A lone tryptophan sat on a strand at one edge of the binding site, on a target annotated as a predicted GNAT-family N-acyltransferase from Peptococcus. Beside that strand ran a helix whose exposed face was rich in alanine and leucine. The starting design was a 66-residue minibinder with three helices. Every effect on binding described here, like every structure, was computed and not measured.

Target sequence: MVKVQWGMPAEAEAIRRTVFIEEQAFVEEFDALDDLALHLVVYDDDVPVGTARVFSNPDEPEIYRIGRVAVSKRSRKSGAGRRVMALAEALILAQGGQRVELHAQAQAKGFYEKCGYQQQGPGFMEEDCPHVLMVKELVLR

Starting binder sequence: MSKEEKEELLQKLAEKLQEIFEELGEEGESGISEEEIDELLREYYKEFGVPYESFKEFFKRYFLKQ

The binder's first helix lay along the target's opening strand, from Val2 to Trp6, and also touched the target helix between Arg83 and Gln95. Its third helix covered the target's Ala86, Glu89, Ala90 and Leu93, while its second reached Ala94. Each variant made one substitution in the best design so far and was compared with that design.

Changing the binder's phenylalanine 21 to histidine lowered predicted affinity. In the first helix, the phenyl ring had rested against the target's Arg83 and Ala86, whereas histidine only grazed Arg83. An alanine methyl group and the carbon stem of an arginine offer a nonpolar surface, which the smaller, more polar ring probably covered less well.

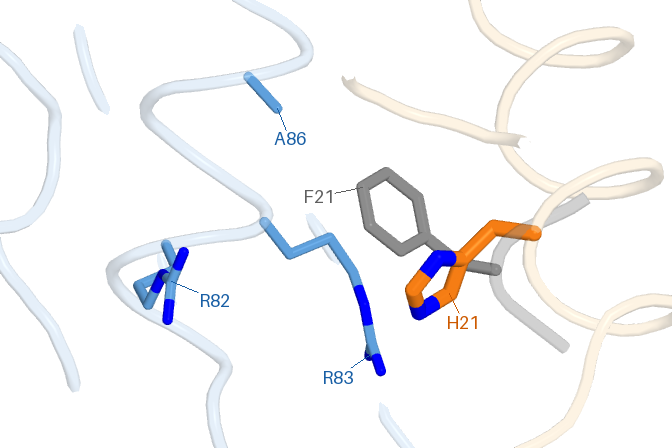
Binder phenylalanine 21 to histidine, with the old side chain in gray, the new one in orange and the target's Arg82, Arg83 and Ala86 in blue. Only one of the repeated predictions is pictured each time, with dashes for its possible hydrogen bonds; the discussion ignores those that don't recur across predictions.

At the same position, phenylalanine 21 to valine was predicted to destabilize the complex. Valine lost hold of the target's Arg83 and Ala86 and found no lasting contact in their place. Nonpolar character alone was apparently not enough, and the side chain also needed the reach to cross the gap. Phe21 was kept.

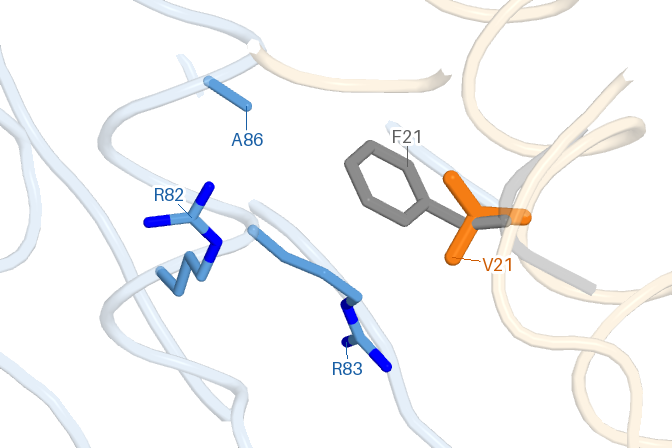
Binder phenylalanine 21 to valine, shown with the target's Arg82, Arg83 and Ala86.

The substitution of leucine 17 to aspartate gave a much lower predicted affinity. This first-helix leucine had met the target's Leu87, but the variant could not be placed on the target with confidence, so its contacts were unknown. A likely explanation was the cost of stripping water from a charged carboxylate and setting it against a hydrocarbon side chain.

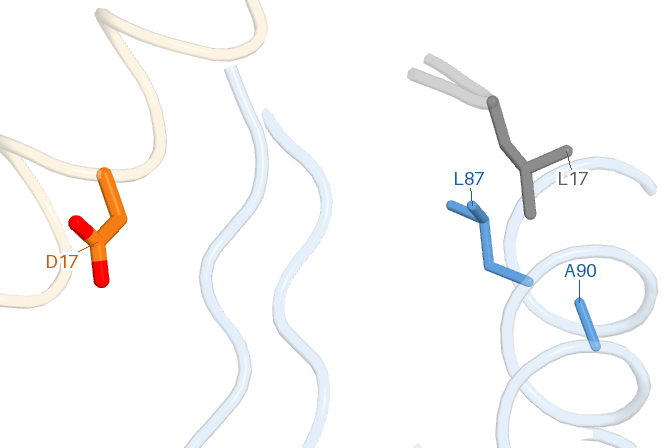
Binder leucine 17 to aspartate, with the variant laid onto the earlier design's pose beside the target's Leu87 and Ala90.

Converting leucine 10 to phenylalanine left predicted affinity about the same. From the first helix, leucine had touched the target's Leu38, Leu91 and Gln95, and the ring kept these partners and added Ala94. Nearby, the binder's Leu13 gained contact with the target's Ala90, but the binder's Gln11 stopped leaning on the target's Lys3 and Val4. The gains and losses may have cancelled, and Leu10 stayed.

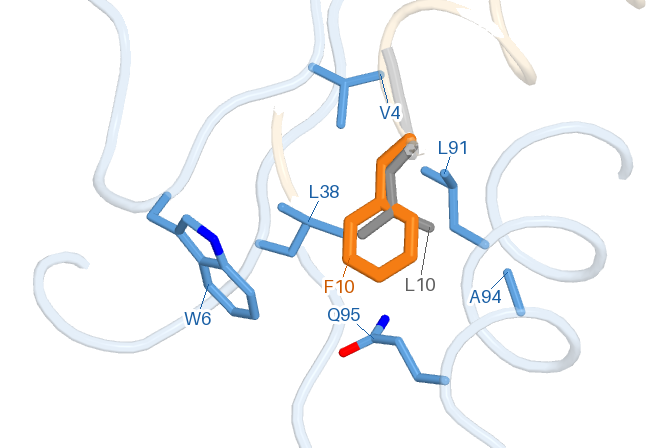
Binder leucine 10 to phenylalanine, among the target's Val4, Trp6, Leu38, Leu91, Ala94 and Gln95.

In the third helix, serine 54 to phenylalanine made little difference to predicted affinity. Both side chains lay against Val139, in a loop near the end of the target. The much larger ring found no additional partner, which suggested that bulk had little to offer here. The starting design remained the best design so far.

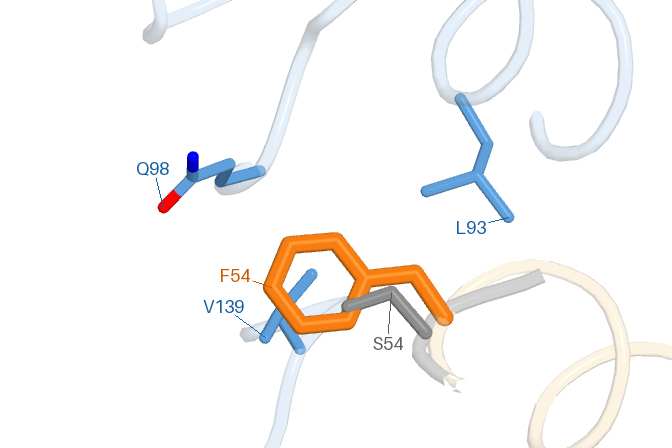
Binder serine 54 to phenylalanine, near the target's Leu93, Gln98 and Val139.

The change of glycine 25 to valine was predicted to stabilize the complex. Neither residue, late in the first helix, made a persistent contact with the target. Elsewhere, the binder's Leu13 came against the target's Ala90, and the binder's Phe48 eased away from the target's Ala94. Direct contacts did not explain the gain, although replacing a flexible glycine may have steadied the binder's own structure. Val25 was carried forward.

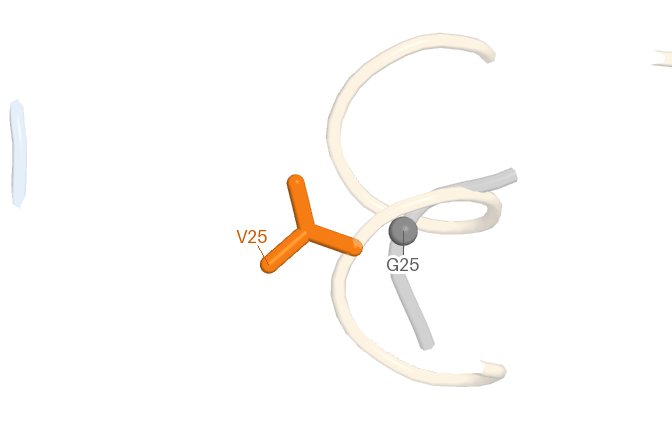
Binder glycine 25 to valine, with no target residue close enough to be drawn.

On this new background, glutamate 7 to glutamine lowered predicted affinity. Both residues lay against the target's Gln5 and Trp6 and hydrogen-bonded to the Trp6 backbone. The differences arose elsewhere. The binder's Leu10 lost the target's Leu38, and its Glu22 lost a hydrogen bond to the backbone of the target's Met1. In exchange, the binder's Lys3 backbone bonded to the target's Trp6, and its Phe48 returned to the target's Ala94. The negative charge may have mattered, but the local contacts did not show how.

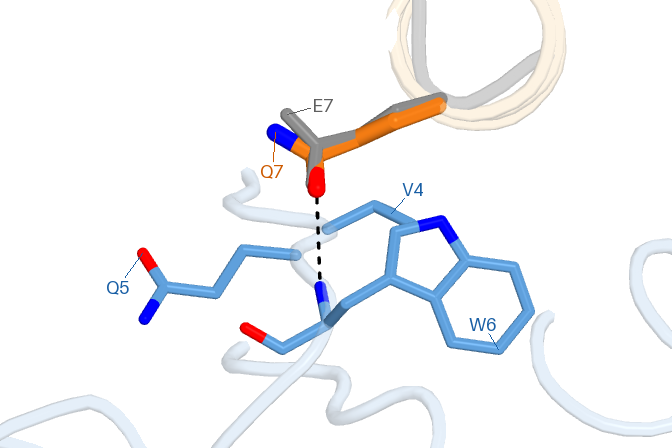
Binder glutamate 7 to glutamine, alongside the target's Val4, Gln5 and Trp6.

Further along the first helix, glutamate 15 to tyrosine was predicted to destabilize the complex. Glutamate had only brushed the target's Val2, whereas tyrosine settled against it, and the binder's Phe48 regained the target's Ala94. These added contacts did not account for the loss. One possibility was that glutamate, a good helix former that is comfortable in water, better suited this position.

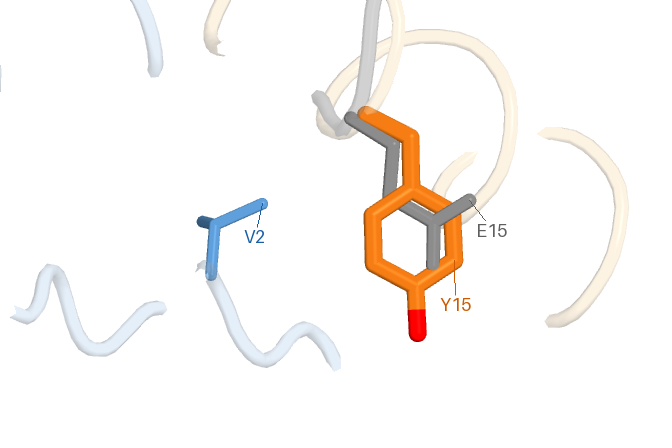
Binder glutamate 15 to tyrosine, next to the target's Val2.

Phenylalanine 21 to histidine, now made with Val25 present, again gave a lower predicted affinity. This time histidine rested on the target's Arg83, but it still missed Ala86, and the binder's Tyr62 lost its packing against the target's Arg82 and Glu89. Every replacement tried at position 21 had given up the target's Ala86, which pointed to that contact as part of the phenylalanine's value.

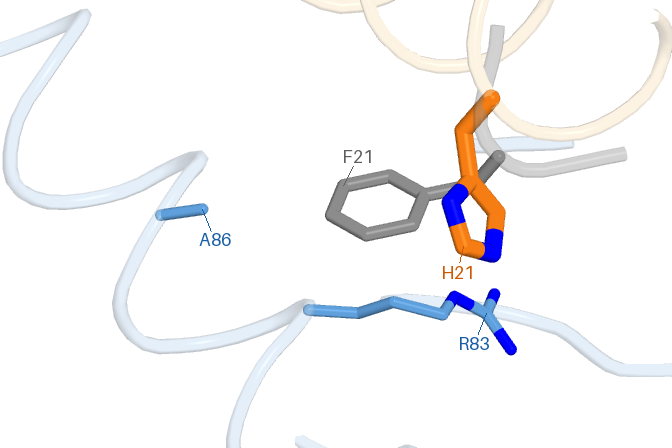
Binder phenylalanine 21 to histidine, facing the target's Arg83 and Ala86.

With the change of phenylalanine 58 to isoleucine, predicted affinity was lower. This third-helix position faced the target's Ala86, Glu89, Ala90 and Leu93, and isoleucine touched them all as well. The binder even gained a hydrogen bond from its Lys3 backbone to the target's Trp6, and a contact from its Ser54 to the target's Leu93. The list of partners therefore gave no explanation. A broad ring plausibly filled the shallow space over the alanines better than a branched chain did.

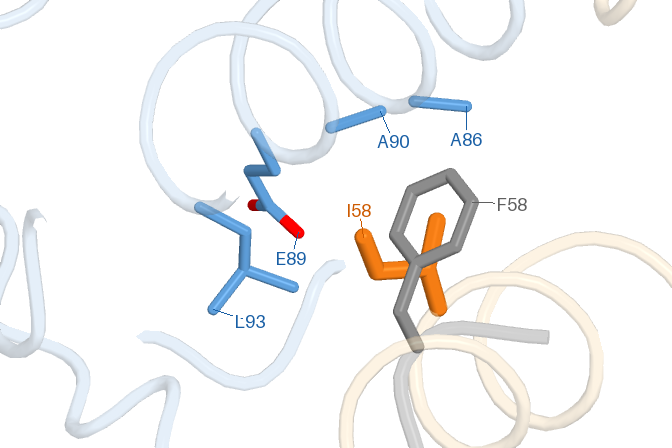
Binder phenylalanine 58 to isoleucine, opposite the target's Ala86, Glu89, Ala90 and Leu93.

In the second helix, phenylalanine 48 to tyrosine gave a higher predicted affinity. Phenylalanine had been making only glancing contact with the target's Ala94, and tyrosine sat more fully against it. The binder's Val50 gave up its own contact with that alanine, while its Ser54 gained a hydrogen bond to the backbone of the target's Leu140. Tyrosine keeps the aromatic ring and adds a hydroxyl that can face water, which may have suited the rim of the interface. Tyr48 joined Val25 in the best design so far.

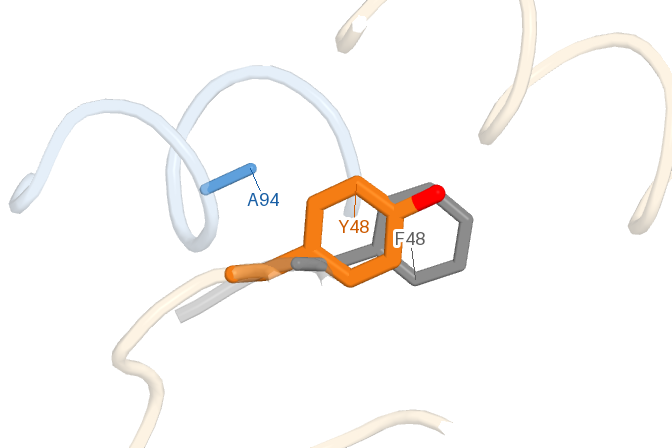
Binder phenylalanine 48 to tyrosine, beside the target's Ala94.

Shortening isoleucine 32 to valine was predicted to destabilize the complex greatly. This residue lay in the loop after the first helix and had no lasting target contact in either form. Yet hydrogen bonds disappeared across the interface: from the binder's Lys6 and Ser54 to the backbones of the target's Ala94 and Leu140, and from the binder's Tyr62 backbone to the target's Arg82. New contacts from the binder's Val50 and Phe55 to the target's Ala94 and Ala90, respectively, did not compensate. Isoleucine may have helped hold the binder's helices in position.

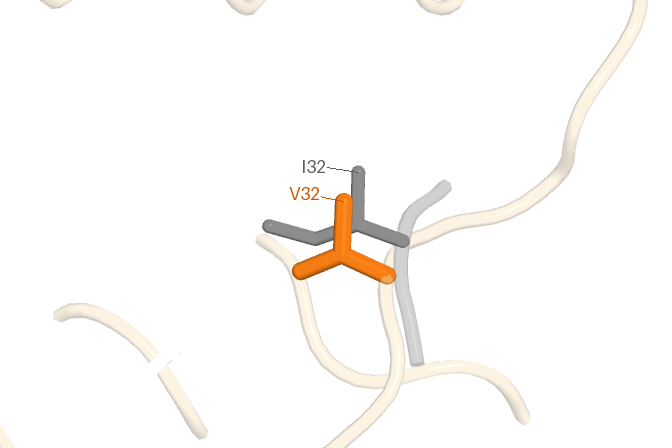
Binder isoleucine 32 to valine, with no target residue near enough to appear.

Enlarging leucine 13 to phenylalanine made predicted affinity far lower. The first-helix leucine had touched the target's Ala90, and the ring reached both Ala90 and Ala94. In the third helix, however, the binder's Tyr62 lost the target's Met85 and Cys115. The extra bulk may have acted as a wedge, gaining a local contact while disturbing the fit of the neighbouring helix.

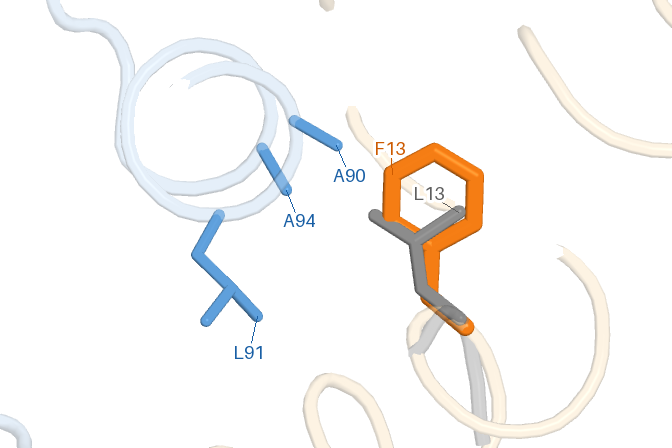
Binder leucine 13 to phenylalanine, shown with the target's Ala90, Leu91 and Ala94.

Near the start of the first helix, lysine 6 to phenylalanine was predicted to destabilize the complex severely. Lysine had lain along the target's Gln95 and hydrogen-bonded to the backbone of Ala94. Phenylalanine preserved the Gln95 contact, but its side chain had no donor for that bond. Carbonyl groups at the end of a helix often lack partners, so the lysine's amino group probably suited this end of the target helix particularly well.

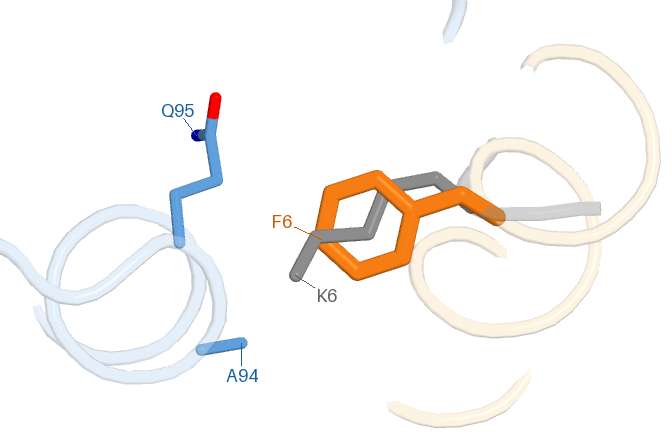
Binder lysine 6 to phenylalanine, by the target's Ala94 and Gln95.

One turn earlier, lysine 3 to arginine left predicted affinity essentially unchanged. Each side chain rested on the target's Trp6, and no other contact shifted. Both are long and positively charged, features that generally go well with a tryptophan ring, so they seemed to do the same job. Lys3 was retained.

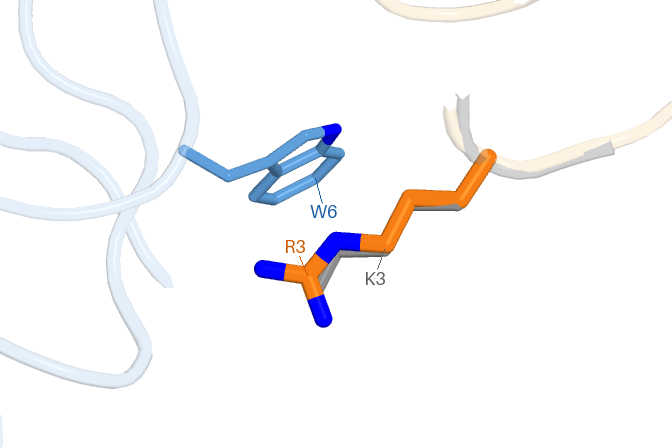
Binder lysine 3 to arginine, next to the target's Trp6.

Phenylalanine 58 to isoleucine, repeated in the design carrying Tyr48, gave a much lower predicted affinity. As before, both residues touched the target's Ala86, Glu89, Ala90 and Leu93. This time the first helix lost contacts: the binder's Lys6 and Glu22 no longer bonded to the backbones of the target's Ala94 and Met1, and its Leu13 left the target's Ala90. Meanwhile the binder's Val50 gained the target's Ala94, and its Ser54 gained the target's Leu93 and a bond to the Leu138 backbone. Both results at position 58 suggested that side-chain shape helped set how the binder sat.

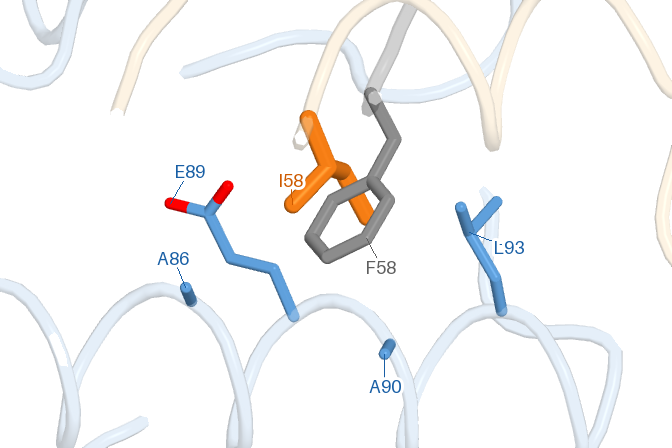
Binder phenylalanine 58 to isoleucine, with the target's Ala86, Glu89, Ala90 and Leu93.

Also in the third helix, arginine 61 to lysine was predicted to destabilize the complex substantially. The arginine's backbone had hydrogen-bonded to the target's Arg82, while its positive charge lay near the target's Lys136. Lysine lost that bond and pressed directly against Lys136, and the binder's Tyr62 lost the target's Met85. Lysine carries a more concentrated charge than arginine, which may have been harder to tolerate beside another positive group.

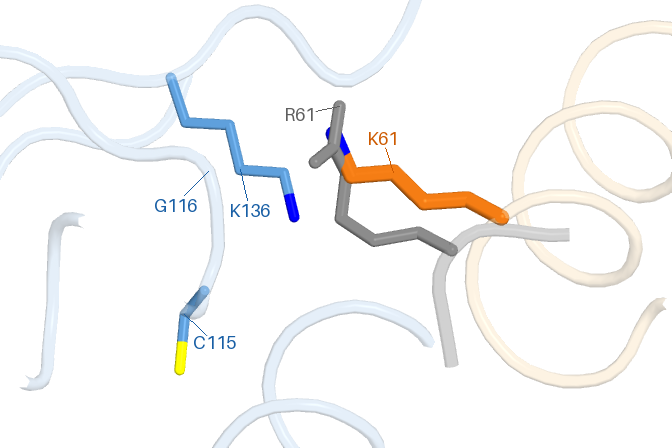
Binder arginine 61 to lysine, near the target's Cys115, Gly116 and Lys136.

Back in the first helix, glutamine 18 to methionine produced a higher predicted affinity. In the best design so far, glutamine had touched only the target's Val2, whereas methionine also reached Val42 and Leu87. Elsewhere, the binder's Arg61 gained the target's Cys115, and its Ser54 lost the target's Val139. A flexible, nonpolar chain probably matched this cluster of valines and leucine, where the target's strands met its helix, better than an amide did. Met18 was kept.

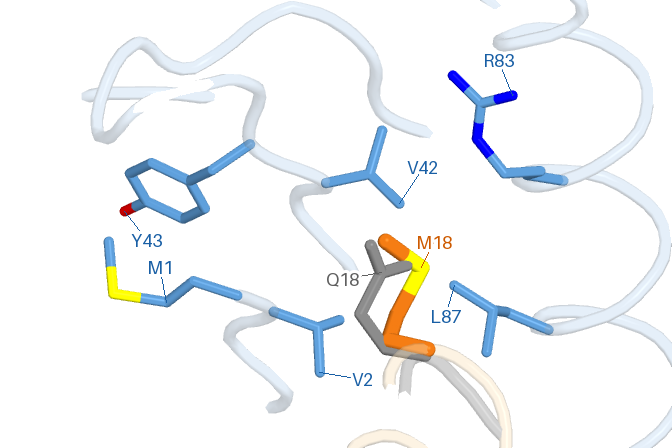
Binder glutamine 18 to methionine, among the target's Met1, Val2, Val42, Tyr43, Arg83 and Leu87.

The best design overall combined glycine 25 to valine, phenylalanine 48 to tyrosine and glutamine 18 to methionine. Its predicted affinity was far higher than that of the starting design, and its interface was modelled with confidence.

Final binder sequence: MSKEEKEELLQKLAEKLMEIFEELVEEGESGISEEEIDELLREYYKEYGVPYESFKEFFKRYFLKQ

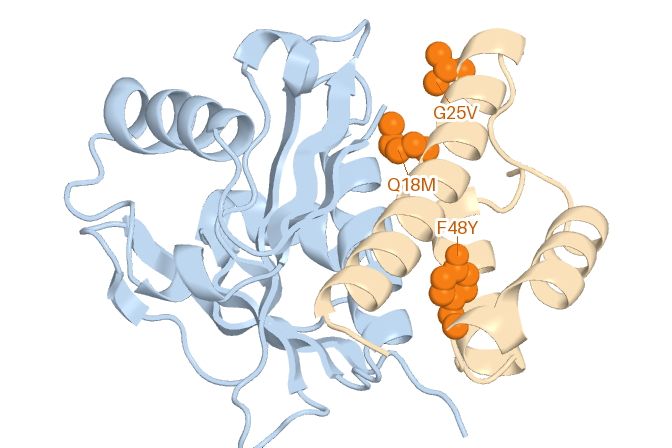
The whole final complex, with the target in pale blue, the binder in pale orange and the side chains that differ from the start as orange spheres.

Taken together, the predictions favored a binder that covered the target helix with nonpolar side chains of well-matched size. On the binder, that meant leucines at 13 and 17 against the target's Ala90 and Leu87, phenylalanines at 21 and 58 around the target's Ala86, and methionine at 18 reaching the target's Val2, Val42 and Leu87. Tyrosine was preferred at binder position 48, beside the target's Ala94. Around this core, the favored binder residues were charged: lysine at 6 and glutamate at 7, both bonded to the target backbone, and arginine at 61. The binder's Gln11 and Tyr62 also supplied hydrogen bonds and packing, although neither was varied. Away from the interface, valine at 25 and isoleucine at 32 were preferred, perhaps because they supported the fold.

The predictions tolerated arginine at binder position 3 and phenylalanine at 10 or 54, without rewarding them. They argued against a negative charge at 17, smaller side chains at 21, 32 or 58, aromatic rings at 6, 13 or 15, and even the conservative choices of glutamine at 7 and lysine at 61. Extra contact alone did not ensure higher predicted affinity, and the favored side chains appeared to be those that matched their own patch of the target while leaving the rest of the binder well seated.